Designing an antibody Fv against monkeypox virus profilin

Target, profilin from monkeypox virus: MAEWHKIIEDISKNNKFEDAAIVDYKTTKNVLAAIPNRTFAKINPGEVIPLITNHNILKPLIGQKFCIVYTNSLMDENTYAMELLTGYAPVSPIVIARTHTALIFLMGKPTTSRRDVYRTCRDHATRVRATGN

Starting Fv, numbered sequentially along each chain: VH: QVQLQQSGPRLVRPSQTLSLTCAISGDSVNTNTAWWSWIRQSPSRGLEWLGRTFALFPWLNDYAVSVKSRITVNPDTSRNQFTLQLNSVTPEDTALYYCARDLIKLNAFDIWGQGTLVTVSS VL: QSALTQPASVSGSPGQSITISCTGTSSDLGEGTAVSWYQQHPDKAPKVLLYEDDERPSGVSSRFSGSKSGNTASLTISGLQAEDQADYHCSSTLINTPVVFGGGTKLTVL

In silico complex, binder last:
């Protein structure tokens, strides 16, 4: 059992991040853990399916809000990350990183560098993948 | 290979509107990977970012505070170009104007137009 | 004036190393910002040398390197060559904030 809530707790301690969620993509496609009362907590299975099946996705809905994909290596087993911007103000960086069982969604504050969001999100996914999850 | 080619008048009268065009080849103005920006350069102020457009989500266009009340940057998908419109110009708007691609993954201007020197005078 | 402070001029001899500084407030050039550097020869458009503080685009010589510490970014040019004589501009941005530039530095190769 991965400690999904501990990952969200660790992210929440860092003031660089605005929103986070961990969502199953293998079975139920339900939210496993999320920052409460934020956009990513509202992610539904219909939003998850296109992320993993449409390799050319441009304008996904994430928590019922449009985002813009500018780099997509989500299904690549070496990179396993997608980079996006919010399609709404304030424009904010988003990274989705794929573990063997889940997607980790991380949004930076508008003042947080793309590089910090990418490294944080991907590093959590890498550690989870090392556990077999 | 991506290239940006600028066009527009080189002399504009005070109080008129400065209009410049940046034509894109090798990329689409409607790309999801870049913003399209205008930057100007003068001896007294150096390089100064003016504004940018994102054609897929145009309500996200953004402008420098110093010119926000007078500037518009618009994409033109049919001609694969974007424009600068700066209203109510004064001699302080005399500068060398550049368009540039702001590549999102780099957070930098990786491709620049050739520059257009615009003089604002009577 | 410019939001970022650069020395107005620097000089060096061929083969030497030189460093150009770029300093701002914490909001303009602190943690979380992304610094880029541009080279501009006379009558030419700027050309990106470094992005994200220290990354080089393909085709840019490894003689150009960058760093950032606190509110100061630095461009270092090693093995100085005559063609390095140009203006150098620093820039800082966040994805959702206006781009700010330094005042520029004129490098003279003696």

All structures and binding effects here were computed, and none was measured.

Trial 1. With VL G32L/N96W, the binder was predicted to bind far less readily than the starting design. VL N96 had rested against target P90 and V91 and hydrogen-bonded to the V91 backbone, while VL G32 grazed T111 and S113. The variant could not be placed reliably on the target. Crowding by either larger side chain was a possible cause, and both swaps were dropped.

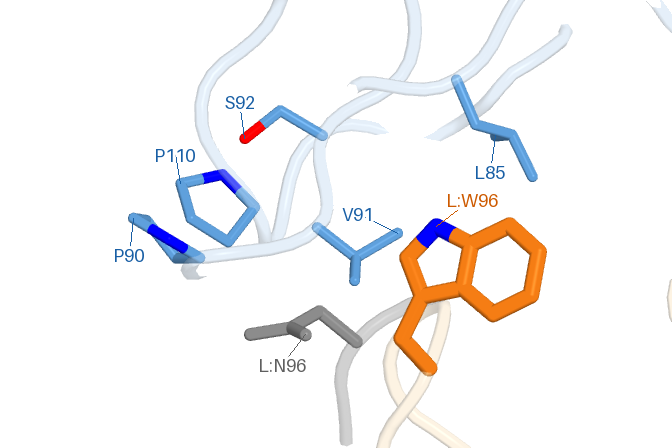
VL N96W near target L85, P90 and V91, with the old side chain gray, the new one orange and target residues blue. Only one of the repeated predictions is pictured each time, with dashes for its possible hydrogen bonds; the description keeps to bonds found in a majority of the models.

Trial 2. Swapped into the starting design, VL E31D/I95F boosted predicted binding. VL I95 had touched only target L85, whereas the phenylalanine also reached V91, P93 and R114. The shorter VL D31 lost the salt bridge to target K16. Wider coverage of a mostly hydrophobic patch plausibly outweighed that loss, although the swaps were not tested apart. This became the current lead.

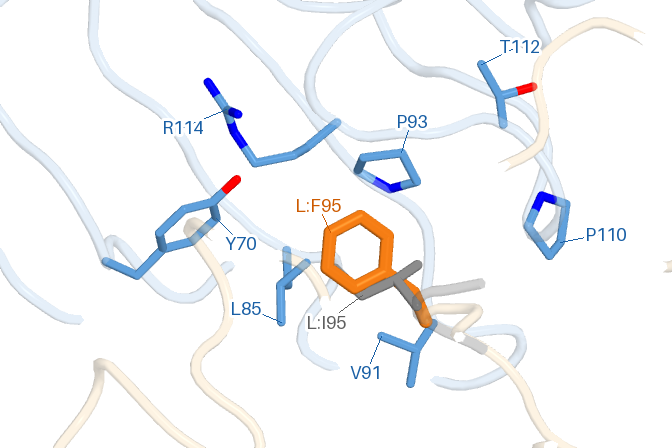
VL I95F among target L85, V91, P93 and R114.

Trial 3. For VH T33R with VL T33H, the modelled interface was about as good as the current lead's. VH R33 only brushed target Y70, as the threonine had, and VL H33 gave up faint contacts with T111 and S113. Both positions appeared peripheral, and neither swap was kept.

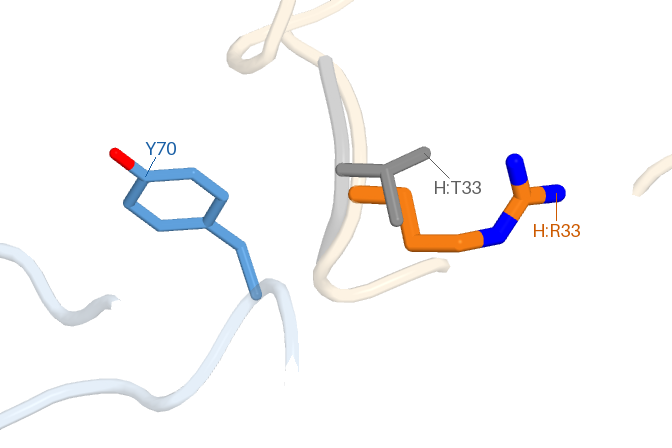
VH T33R beside target Y70.

Trial 4. The affinity of VH T33V with VL E52L/F95Q/N96K was estimated to be close to that of the current lead. VL Q95 held target L85 and V91 but lost P93 and R114. VL L52 preserved the contacts with R115, including a backbone hydrogen bond that needs no particular side chain. VL K96 lay against T111 instead of P110, and VH V33 stayed marginal. New contacts from VH K105 and VH N107 to target R114 may have offset the losses. The lead was unchanged.

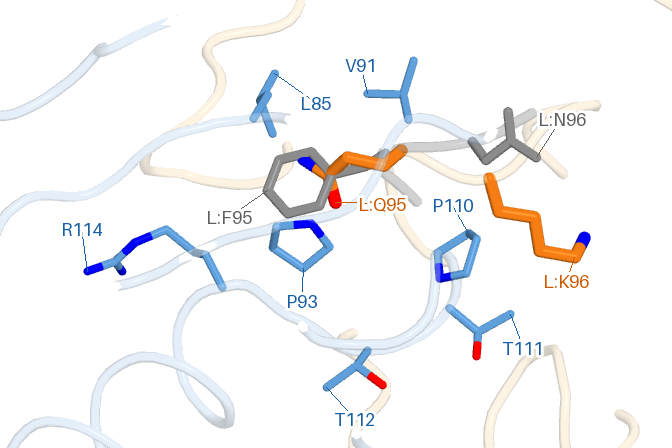
VL F95Q/N96K with target L85, V91, P110 and T111.

Trial 5. Carrying VH L56N/W59E, the binder was predicted to bind more readily, and it became the current lead. VH N56 gave up the leucine's contact with target L58, and VH E59 lost the tryptophan's hydrogen bond to the G87 backbone. Elsewhere, VH N32 shifted from target L58 and V69 to I68, while VL T33 and VL A34 settled against T111 and S113. Since both swapped positions lost contacts, the gain had no clear explanation.

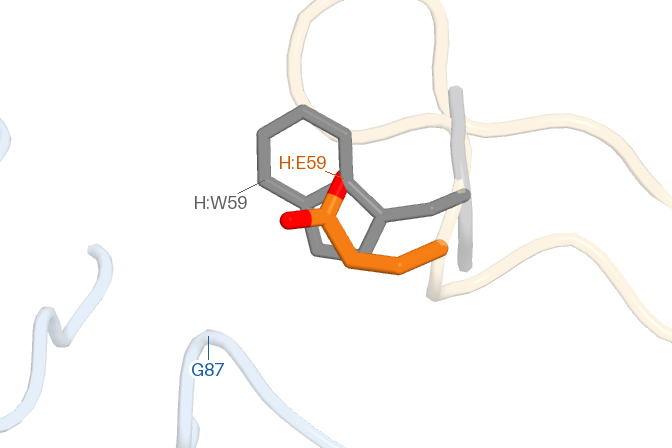
VH W59E beside target G87.

Trial 6. Added to the current lead, VH W35F/L106Y with VL L29M/T93R slightly improved computed binding. None of the new side chains held a stable contact, and VH F35 lost the tryptophan's packing against target L85 and V91. The benefit may have been indirect: VH F57 gained target F66, VH K105 gained Y70, and VH N32 bonded to the L58 backbone. All four swaps were carried forward.

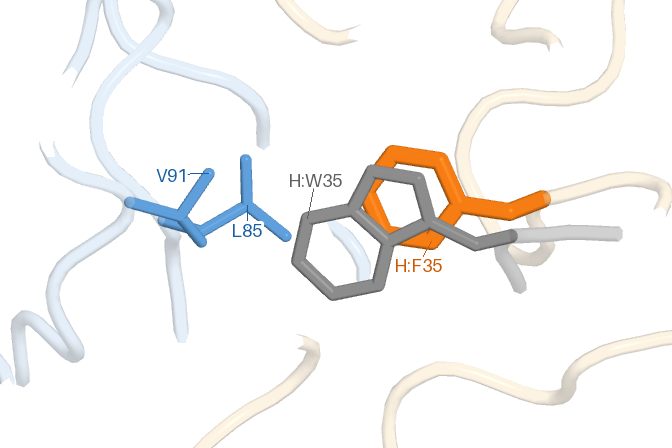
VH W35F near target L85 and V91.

Trial 7. The interface for VH E59W/K105E was predicted to be worse than the current lead's. VH K105 had lain against target Y70 and formed a salt bridge with E83. Glutamate put a negative charge beside that same acid, a plausible source of repulsion. VH W59 recovered its bond to the G87 backbone, but VH F57 lost F66 and G87. The pair was discarded.

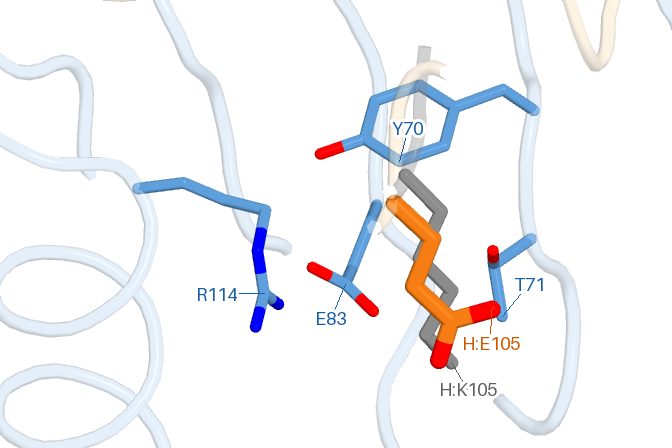
VH K105E among target Y70, E83 and R114.

Trial 8. For VH I104V/K105H with VL E52W/E55D, estimated affinity was far lower than the current lead's. The swaps changed the residues packing against target Y70 and L85 and those forming salt bridges with E83, R114 and R115. Removing two charges and shortening two side chains may have undone much of this network, but no reliable complex emerged to show which mattered. The lead stood.

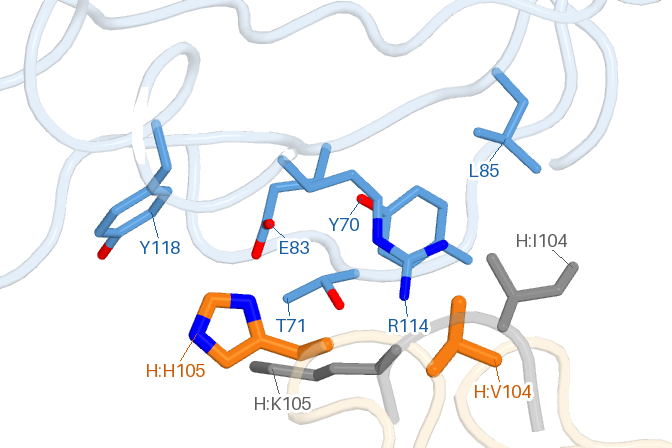
VH I104V/K105H with target Y70, E83, L85 and R114.

Trial 9. With VH E59W and VL L94G, predicted binding was probably weaker. VL L94 had packed against target T111, whereas glycine, lacking a side chain, only skimmed that loop. VH W59 again bonded to the G87 backbone while VH F57 lost F66 and G87. Either swap could have carried a cost, and neither was kept.

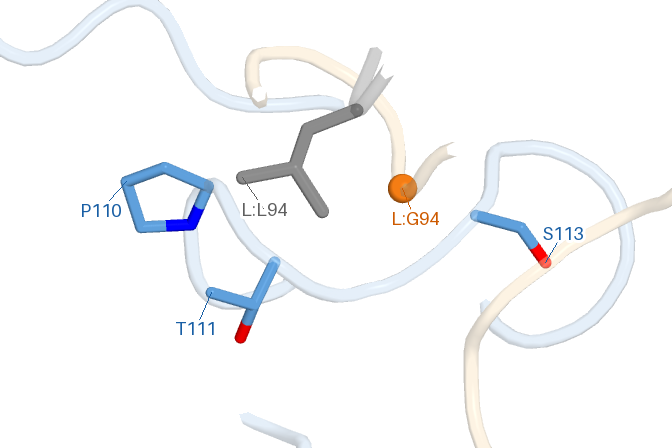
VL L94G beside target P110, T111 and S113.

Trial 10. Swapped into the current lead, VH E59W with VL F95A severely impaired modelled binding. VL F95 had spanned target Y70, L85, V91, S92, P93 and R114, and alanine held none of them. VH W59 lay against G87 and Y88. Because the earlier variants restoring that tryptophan had fallen less far, the emptied hydrophobic patch seemed the larger problem. The variant was set aside.

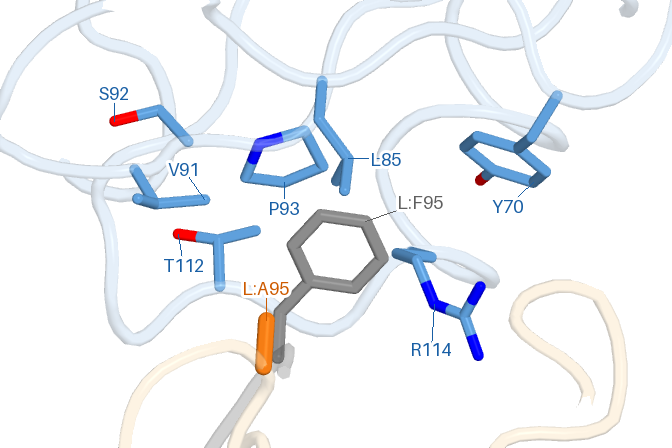
VL F95A among target Y70, L85, V91, P93 and R114.

Trial 11. The computed interface for VH T33W with VL G32P/D54W/F95Y was far worse than the current lead's. VL Y95 retained only target L85 and P93, perhaps because its hydroxyl fitted the patch poorly. VL W54 replaced a salt bridge to R115 with packing, although VL E52 and VL D53 gained bridges to that arginine. VH W33 and VL P32 made only glancing contacts. No single swap could be blamed, and all were dropped.

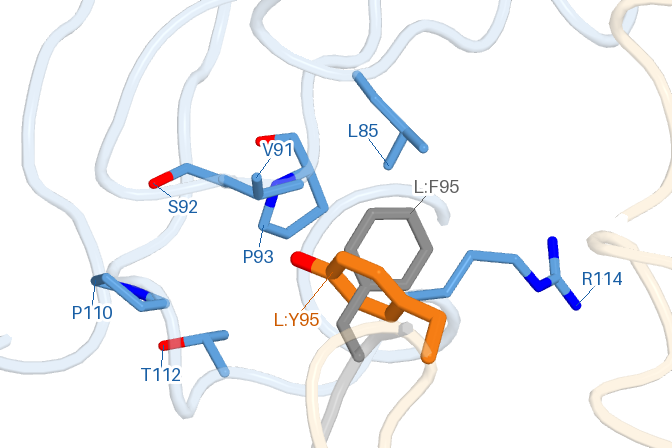
VL F95Y with target L85, V91, P93 and R114.

Trial 12. The VH T31S variant's affinity was estimated to be about that of the current lead, which stayed in place. Neither threonine nor serine engaged the target steadily, consistent with a dispensable methyl group. VH K105 lost its salt bridge to target E83 without a net penalty, possibly balanced by new contacts from VH E59 to Y88 and A89.

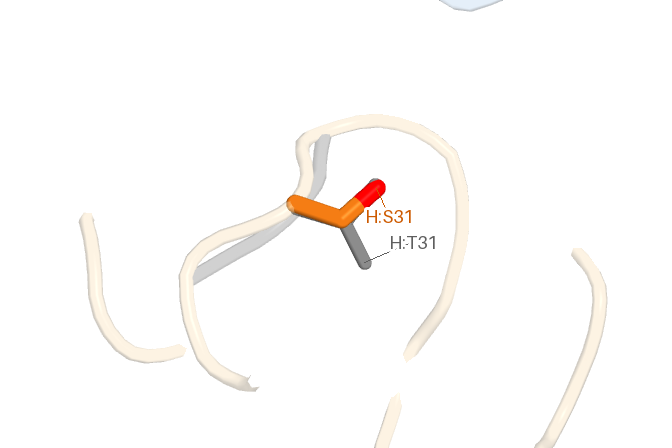
VH T31S, with no target residue close enough to be drawn.

Trial 13. Bearing VH F57Y/E59A, the binder was expected to bind much as before. VH Y57 kept target K59 and I68 but lost F66 and G87, and VH A59 gave up only a faint contact with G87. This suggested that another aromatic ring could serve at VH 57 and that the charge at VH 59 was not essential. Neither swap was adopted.

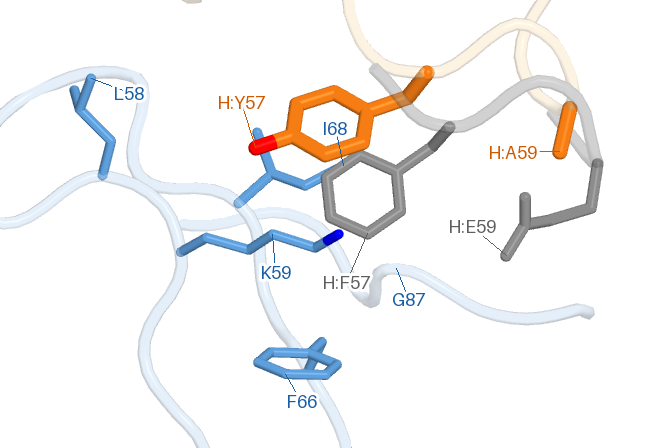
VH F57Y/E59A near target K59, F66, I68 and G87.

Trial 14. Introduced into the current lead, VH F57I/K105Q weakened predicted binding. VH I57 kept target I68 and G87 but no longer reached K59 or F66. VH Q105 left Y70 and made a neutral hydrogen bond to E83 in place of the salt bridge. Loss of the ring, the charge or both could have explained the drop, and the lead was retained.

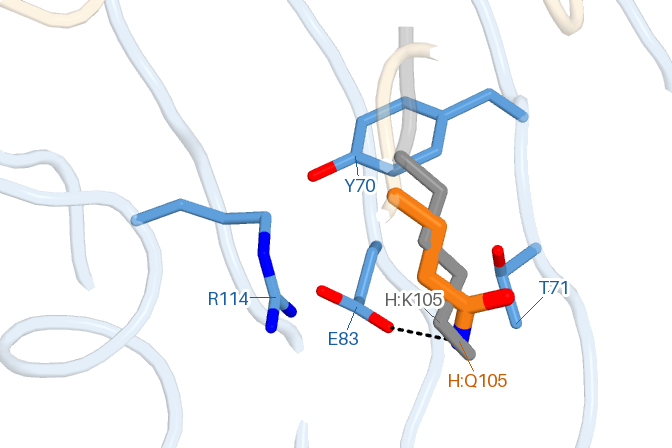
VH K105Q among target Y70, E83 and R114.

Trial 15. The modelled interface for VH A108V was better than the current lead's, and the swap was kept. Neither alanine nor valine made a lasting target contact, so this isolated gain appeared indirect. The branched side chain may have adjusted CDR-H3, where VH K105 now packed against target R114 despite their like charges. VH N32 also gained a hydrogen bond to the V69 backbone while losing I68.

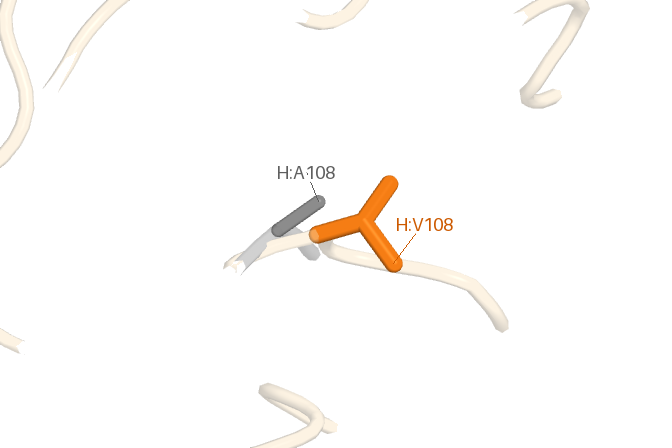
VH A108V, with no target residue near enough to be shown.

Trial 16. The affinity of VH I104L with VL L94F was estimated to be lower than the current lead's. VH L104 still met target Y70 and L85, and VL F94 still met T111, so the immediate contacts did not explain the result. The altered shapes may have shifted the Fv, since VH N32 lost its packing against L58 and VH F57 lost F66 and G87. Both swaps were dropped.

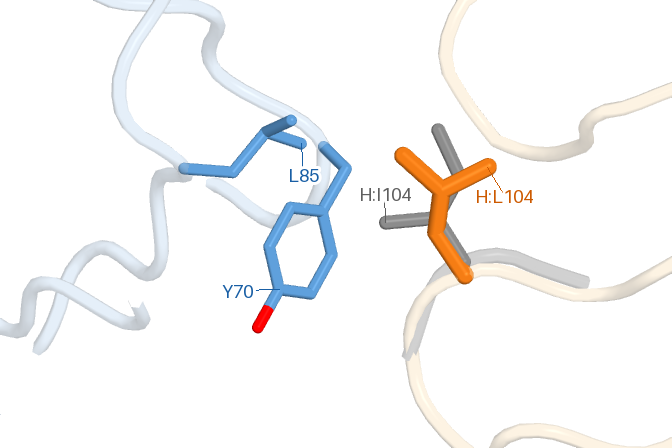
VH I104L beside target Y70 and L85.

Trial 17. With VL G32Q/E52Y, the binder was predicted to bind less readily. VL Q32 did more than the glycine had, touching target K16 and hydrogen-bonding to D116 and the S113 backbone. VL Y52 kept the contacts with R115 but lost the salt bridge to R114. That loss, or the loss of glycine's backbone freedom, may have outweighed the new bonds. The current lead was kept.

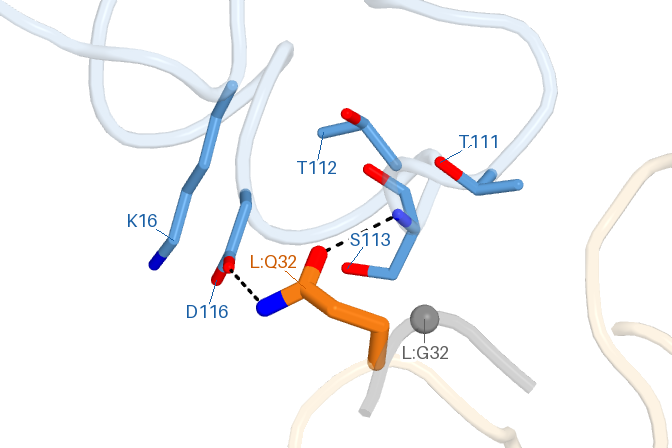
VL G32Q among target K16, S113 and D116.

The best design came from trial 15 and was predicted to bind far better than the start. It carried VH W35F/L56N/W59E/L106Y/A108V and VL L29M/E31D/T93R/I95F.

Final sequence: VH: QVQLQQSGPRLVRPSQTLSLTCAISGDSVNTNTAFWSWIRQSPSRGLEWLGRTFANFPELNDYAVSVKSRITVNPDTSRNQFTLQLNSVTPEDTALYYCARDLIKYNVFDIWGQGTLVTVSS VL: QSALTQPASVSGSPGQSITISCTGTSSDMGDGTAVSWYQQHPDKAPKVLLYEDDERPSGVSSRFSGSKSGNTASLTISGLQAEDQADYHCSSRLFNTPVVFGGGTKLTVL

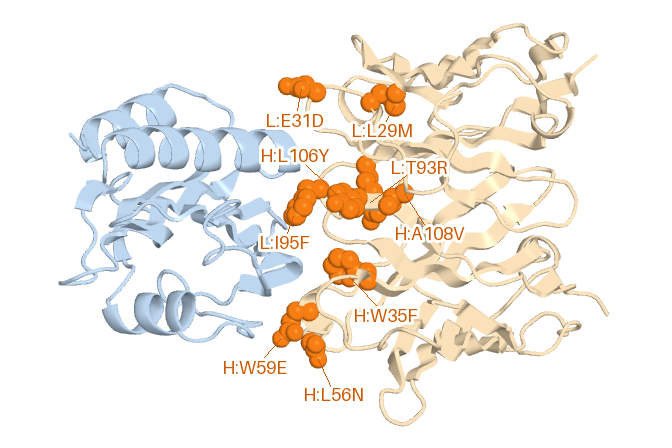
The whole final complex, with the target pale blue, the binder pale orange and side chains that differ from the start as orange spheres.

For this target, the predictions favored hydrophobic cover of the surface around Y70, L85, V91 and P93, supplied by phenylalanine at VL 95, isoleucine at VH 104 and leucine at VH 60. Aromatic rings at VH 54 and VH 57 covered the area around target I68, VL L94 rested on T111, and VH N32 hydrogen-bonded to the L58 and V69 backbones. They also favored complementary charges: lysine at VH 105 for target E83, acids at VL 52 to 55 for R114 and R115, and an acid at VL 31 for K16. Valine at VH 108, though out of contact, was the only improvement shown by a swap on its own.

The cautions were less certain because they came from combined swaps. The predictions disfavored variants that replaced VL G32, VL L94, VH I104 or VH K105, restored tryptophan at VH 59, put aromatics at VL 52 or VL 54, or put alanine or tyrosine at VL 95. Leucine at VL 52 and glutamine at VL 95 were tolerated in one combination, but the most favored design kept both the acidic loop and the phenylalanine.